Scientist: The target is a DUF3768 domain-containing protein from a Hyphomicrobiales bacterium. Its sequence is MEQLNYKIAQLNDECRQSGGRIGRLMLTEGFKVTFPIVDIAEINELVATYNDFNEENDPHSEHDMGFFDYQNYKIIWRIDYYDIDLNYRSEDPSNSQITTRVLTIMLASNY

The starting design, a 72-residue minibinder, is DFRSFEVELEYDSKEELQESLEELNKYIGSIDIEGKSGKVKVTFKGYDFDLEWNEDEDGKVTLRLKIERLEN

Predicted structure:
Amino acid sequence: MEQLNYKIAQLNDECRQSGGRIGRLMLTEGFKVTFPIVDIAEINELVATYNDFNEENDPHSEHDMGFFDYQNYKIIWRIDYYDIDLNYRSEDPSNSQITTRVLTIMLASNY
Amino acid sequence: DFRSFEVELEYDSKEELQESLEELNKYIGSIDIEGKSGKVKVTFKGYDFDLEWNEDEDGKVTLRLKIERLEN
Repeated sequence: MEQLNYKIAQLNDECRQSGGRIGRLMLTEGFKVTFPIVDIAEINELVATYNDFNEENDPHSEHDMGFFDYQNYKIIWRIDYYDIDLNYRSEDPSNSQITTRVLTIMLASNY
Repeated sequence: DFRSFEVELEYDSKEELQESLEELNKYIGSIDIEGKSGKVKVTFKGYDFDLEWNEDEDGKVTLRLKIERLEN
């Protein structure tokens, strides 16, 4: 259990820290229409450097979501696990050979 | 460490794309998005912005945006 969650967290961290290049980056419509491209760049950097995980906000230690404030907005990021073709959920999120991680960044108001 | 990402954005018009670039344009004053398509590279606030846009026949604009964080 602990060892499996550690592997998943490691893969999630790699995806997030790469800005979704290891995996796929998705910006929601509400996020995209709210911010000019300079803010998009700054917010993506904040997601990539996010490290505010603890027992209260990440009780399973998966490192699969988080949130932070940017200006007067609350930003949420989340990683979802899909198969390679992005048709269905992954059958084994710890297996990177059959899993595509999708990093989604959104506004809390659109959640 | 060094970080980059790529995203595709859609705008209803060139005017909306221009608004998204307004801060960049105001500071450096050199981004020209005339024509049906184009590419430009701009460095601003420690990022390299690689912009590639294409306007379709309905006036909608697709922007392929690659952003790289500069070291130092």

What site does it cover?

Colleague: Mainly a helical face of the target, where nonpolar I37, V38 and A41 lie beside acidic E42 and E45, along with a strand bearing L25 and L27. All structures and binding effects here are inferred by computation, not observed.

Scientist: Does E23→L gain or lose affinity compared with the starting design?

Colleague: It is predicted to lose affinity. In the binder's helix, E23 rests against target V38, near the like-charged D39. Leucine removes that charge but holds no steady contact. Binder S4 gains a backbone hydrogen bond to target R21, yet the lost packing may matter more.

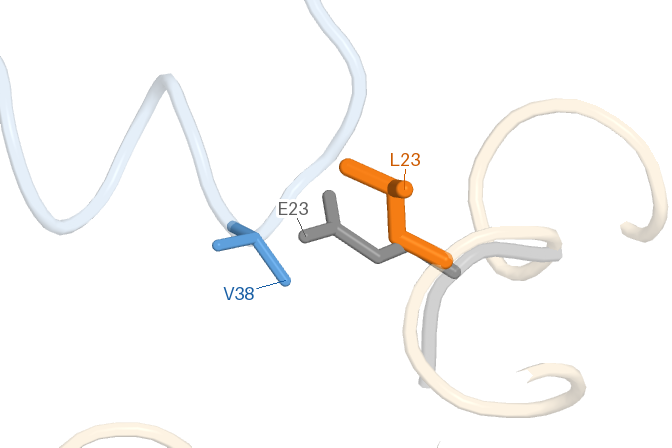
E23→L beside target V38, with the old side chain gray, the new one orange and target residues blue. Only one of the repeated predictions is pictured each time, with dashes for its possible hydrogen bonds; only those that persist from model to model count as bonds in the text.

Scientist: Does E22→S make it bind better?

Colleague: No, predicted binding stays about the same. Neither side chain at this helix position steadily touches the target. The bond from binder S4 to target R21 appears here too, without evident benefit. The starting design remains the incumbent.

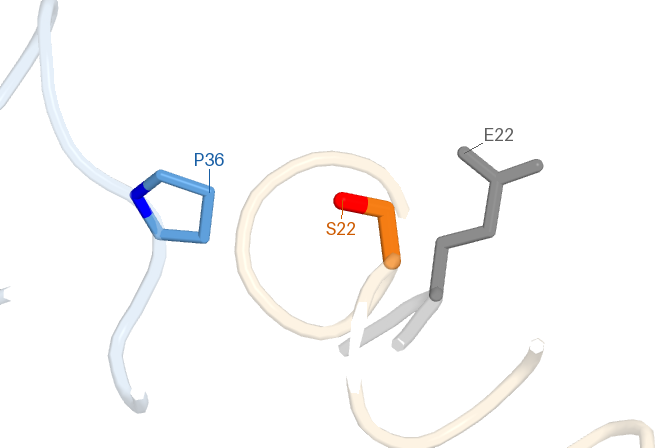
E22→S, shown with target P36.

Scientist: Would F44→Y be worth keeping?

Colleague: Yes, modelled binding improves, and this variant becomes the incumbent. Either ring, on the binder's second strand, lies against target V38, while binder F5 now also reaches target I40. Tyrosine preserves the aromatic packing, but its hydroxyl shows no bond to the target, so the cause of the gain is uncertain.

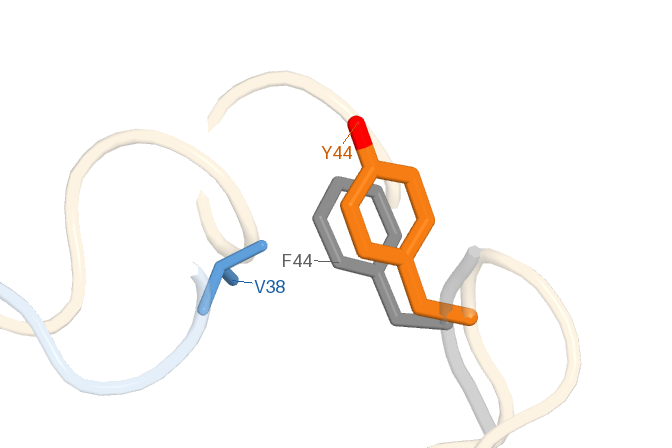
F44→Y, shown with target V38.

Scientist: If we make E19→F, do we lose affinity?

Colleague: No, affinity is predicted to hold. This binder helix position has no lasting target contact as glutamate or phenylalanine, so the added greasy surface finds no partner. The swap is not kept.

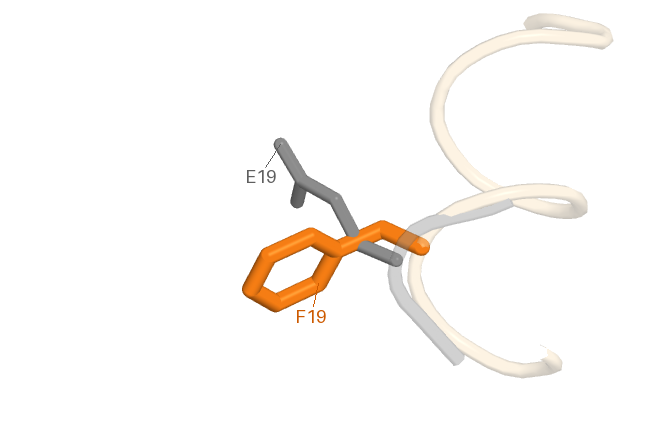
E19→F, with no target residue close enough to draw.

Scientist: Might I67→V make it a weaker binder?

Colleague: Stronger, in fact, by prediction. On the binder's fourth strand, both residues pack against target A41, and binder E8 gains a backbone hydrogen bond to target K32. Valine is one carbon smaller, which may let the sheet settle more comfortably. It joins Y44 in the incumbent.

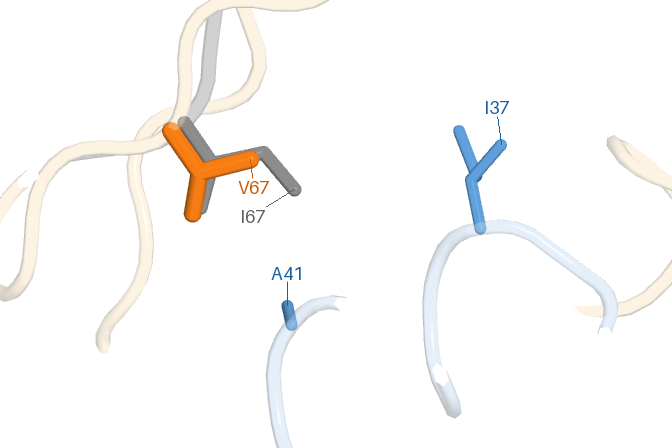
I67→V, shown with target I37 and A41.

Scientist: Does S4→G gain or lose affinity against that incumbent?

Colleague: It gains predicted affinity and is carried forward. Serine, on the binder's first strand, hydrogen-bonds to target R21, whereas glycine only grazes target S18, G19 and R21. However, binder F2 now forms a backbone-to-backbone hydrogen bond with target Q17 and nestles against G19 and N44. Glycine's small size and flexibility may let the start of the chain lie against the target.

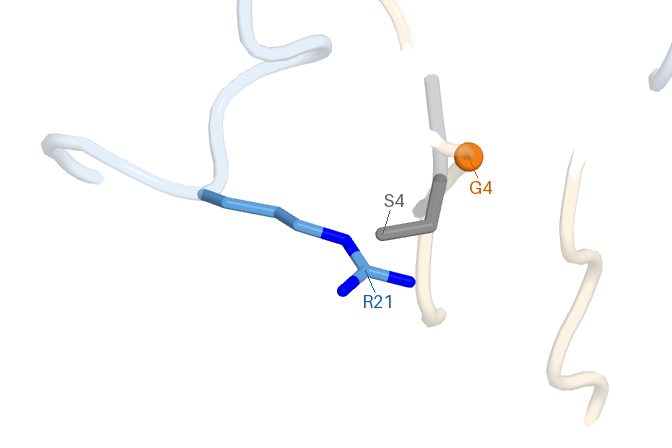
S4→G, shown with target R21.

Scientist: Does G29→K improve binding?

Colleague: No, computed binding is much the same, so glycine stays. This binder loop position engages the target in neither form. Elsewhere the changes may cancel: binder S20 and E22 gain packing on target I37 and P36, while binder E23 and V67 lose theirs on target V38 and A41. Binder E22 also nears the target's acidic D39.

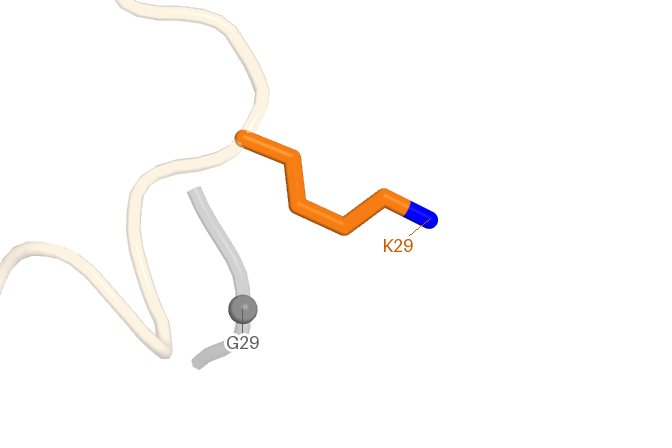
G29→K, with the old binder laid onto the new pose and no target residue near enough to draw.

Scientist: Would S20→A be worth adopting?

Colleague: Not especially; predicted binding barely changes, and serine stays. This binder helix residue keeps its backbone-to-backbone hydrogen bond with target I37, but trades the hydroxyl's bond to that backbone for nonpolar contact with I37, plausibly an even exchange. Among other shifts, binder E22 meets target P36 and binder E23 leaves target V38.

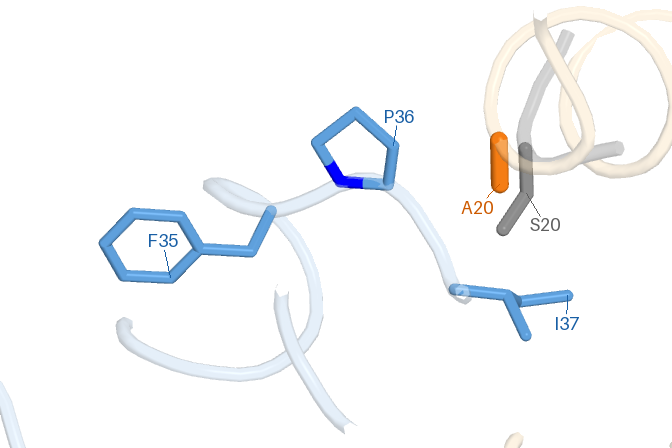
S20→A, shown with target F35, P36 and I37.

Scientist: If we make G4→Y, do we lose affinity?

Colleague: Yes, predicted affinity falls. Where glycine only brushes the target, tyrosine leans on target R21 and bonds to it through the backbone, and binder Y47 gains packing on target E45. The added contacts don't explain the loss; perhaps this spot needs glycine's freedom more. The incumbent stands.

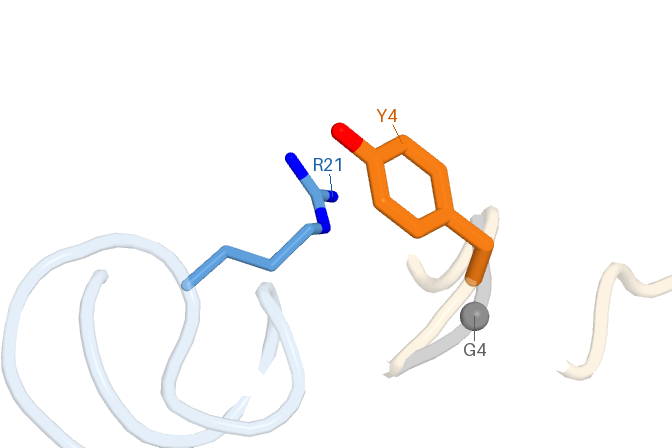
G4→Y, shown with target R21.

Scientist: I wonder whether S13→N weakens binding.

Colleague: It comes out equivalent in the predictions. Both are small polar residues suited to a binder loop, and neither holds on to the target. Binder Y47 picks up contact with target E42 to no clear effect, and the swap is set aside.

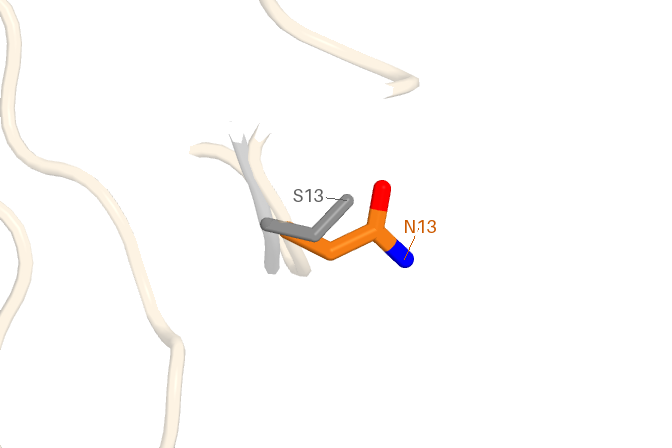
S13→N, with no target residue within drawing range.

Scientist: Does F5→N gain or lose affinity?

Colleague: It loses a great deal of predicted affinity. From the binder's first strand, F5 fits against target L25, I40, A41 and N44. With asparagine, no reliable bound arrangement emerges, so its contacts can't be described. A small polar amide probably cannot replace a ring in this largely nonpolar patch. F5 stays.

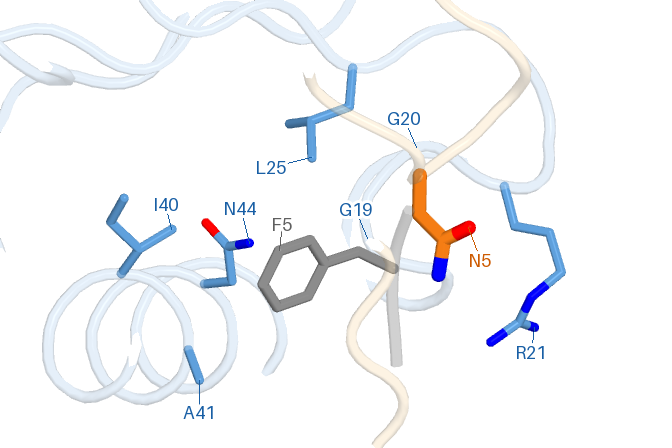
F5→N, shown with target residues including L25, I40, A41 and N44.

Scientist: Does G4→P make it bind better?

Colleague: No, it is expected to bind far worse, and is dropped. Proline, like glycine, only skims target S18 and R21, but binder F2 loses its backbone bond with target Q17 and its packing on G19. Proline's ring restricts the backbone, which fits the idea that flexibility here helps seat F2.

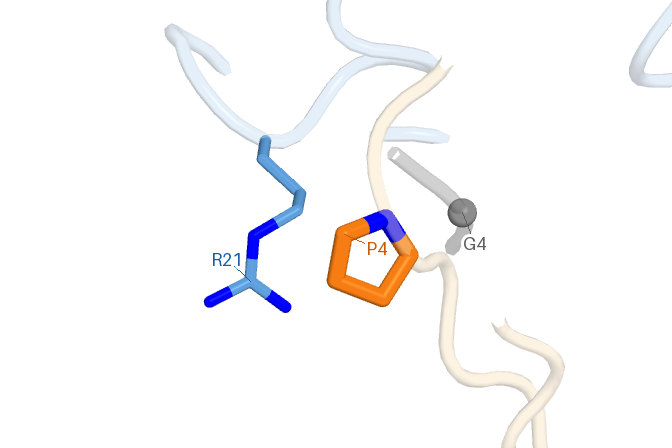
G4→P, shown with target R21.

Scientist: Would L9→E be worth keeping?

Colleague: No, modelled binding declines. L9, on the binder's first strand, touches target K32 and I40. Glutamate touches target L27 and K32, losing I40 and forming no salt bridge with the lysine. Placing a charge among nonpolar groups probably costs more than the packing gained elsewhere returns.

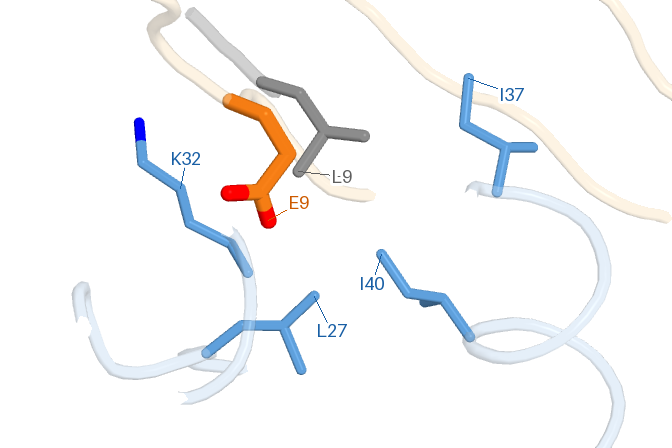
L9→E, shown with target L27, K32, I37 and I40.

Scientist: Do we lose affinity with E16→Q?

Colleague: No, computed affinity is preserved. This binder helix position makes no stable target contact before or after, so its charge seems unimportant to the interface. The incumbent is unchanged.

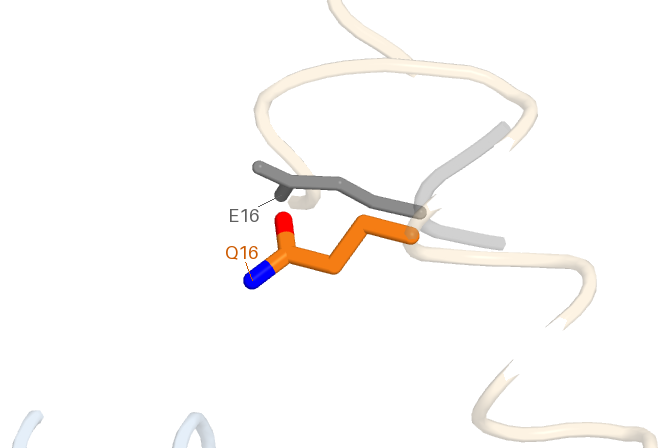
E16→Q, with no target residue close enough to show.

Scientist: Might R3→M make it a weaker binder?

Colleague: Not weaker, just equivalent, as modelled. Arginine in the binder's opening loop sits near target R21, another positive charge. Methionine removes that pairing and lightly touches target Q17, but binder F2 loses its backbone bond to Q17, while binder Y47 adds packing on target E42 and E45. These effects may offset one another, and R3 stays.

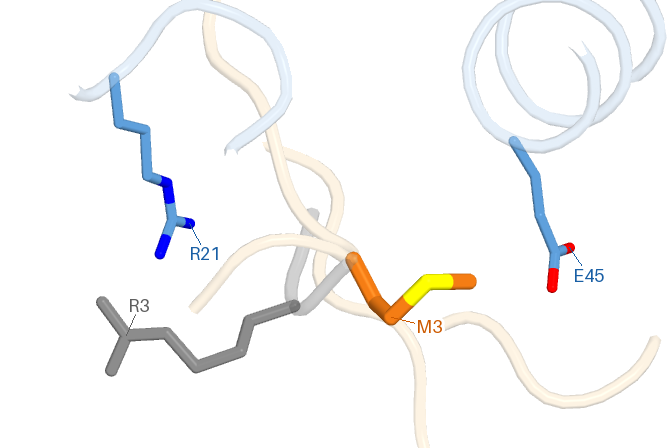
R3→M, shown with target R21 and E45.

Scientist: Does the binder's L21→R swap gain or lose affinity?

Colleague: Neither; predicted affinity is conserved. Leucine in the binder's helix presses on target I37, which arginine hardly reaches. Other binder residues, including F49 and L65, also cover I37, which may make this contact dispensable. Leucine is retained.

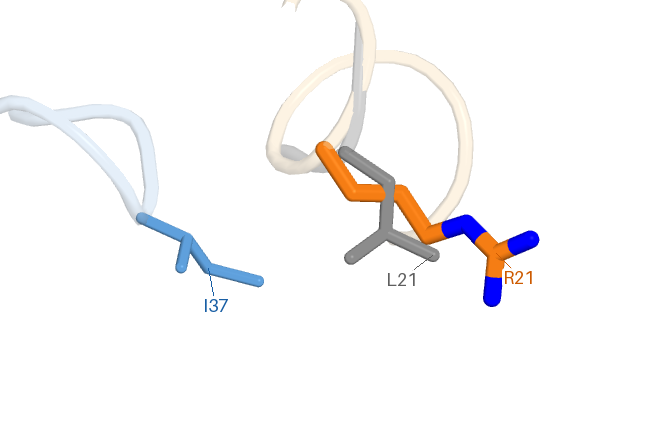
L21→R, shown with target I37.

Scientist: Does D1→H improve binding?

Colleague: No, expected binding stays level. At the binder's tip, aspartate glances off target Q17 and S18, and histidine off Q17 alone. Such faint contact probably contributes little either way, and the swap is not adopted.

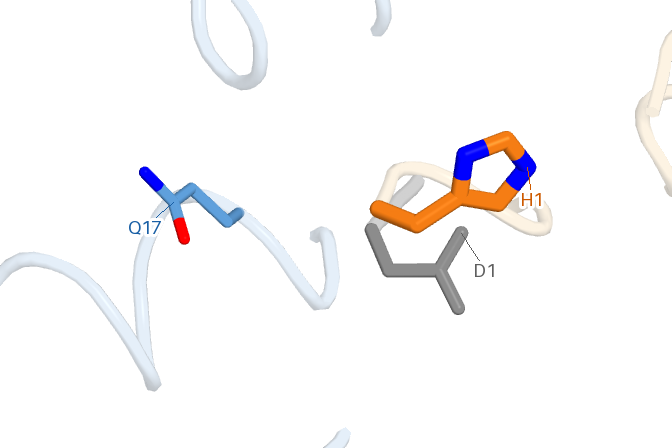
D1→H, shown with target Q17.

Scientist: Which design is best overall?

Colleague: The variant carrying S4→G/F44→Y/I67→V. It is predicted to bind far better than the start, with a confidently modelled interface. Its sequence is DFRGFEVELEYDSKEELQESLEELNKYIGSIDIEGKSGKVKVTYKGYDFDLEWNEDEDGKVTLRLKVERLEN

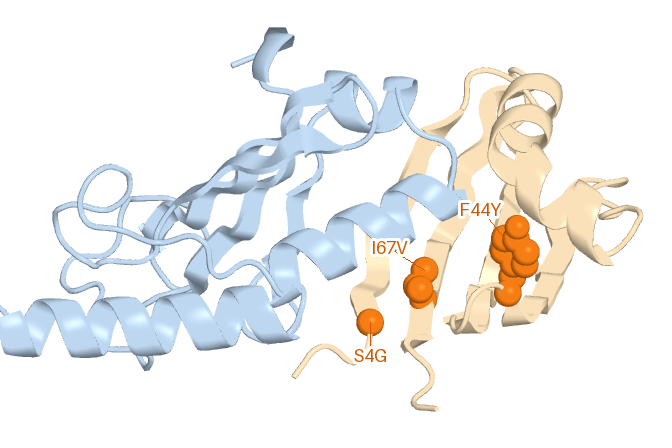
The whole final complex, with the target pale blue, the binder pale orange and side chains that differ from the start as orange spheres.

Scientist: So what does this target want from a binder?

Colleague: The predictions favor a nonpolar center. On the binder's first strand, that means aromatic F5 against target L25, I40, A41 and N44, with aliphatic V7 and L9 alongside. Binder F49, L63 and L65 cover target I37, tyrosine is preferred to phenylalanine at binder position 44 over target V38, and valine to isoleucine at binder position 67 over target A41.

Around that center, the modelled interface pairs binder K45 and R69 with target E42 and E45 in salt bridges, and binder Y47 hydrogen-bonds to E45, though no swap tests those positions. Glycine is favored at binder position 4, apparently helping F2 reach the backbone of target Q17.

The predictions argue against proline or a bulky ring at binder position 4, a small polar residue at 5, an acid at 9, and leucine in place of E23. They offer little reward for changing side chains that have no steady contact with the target.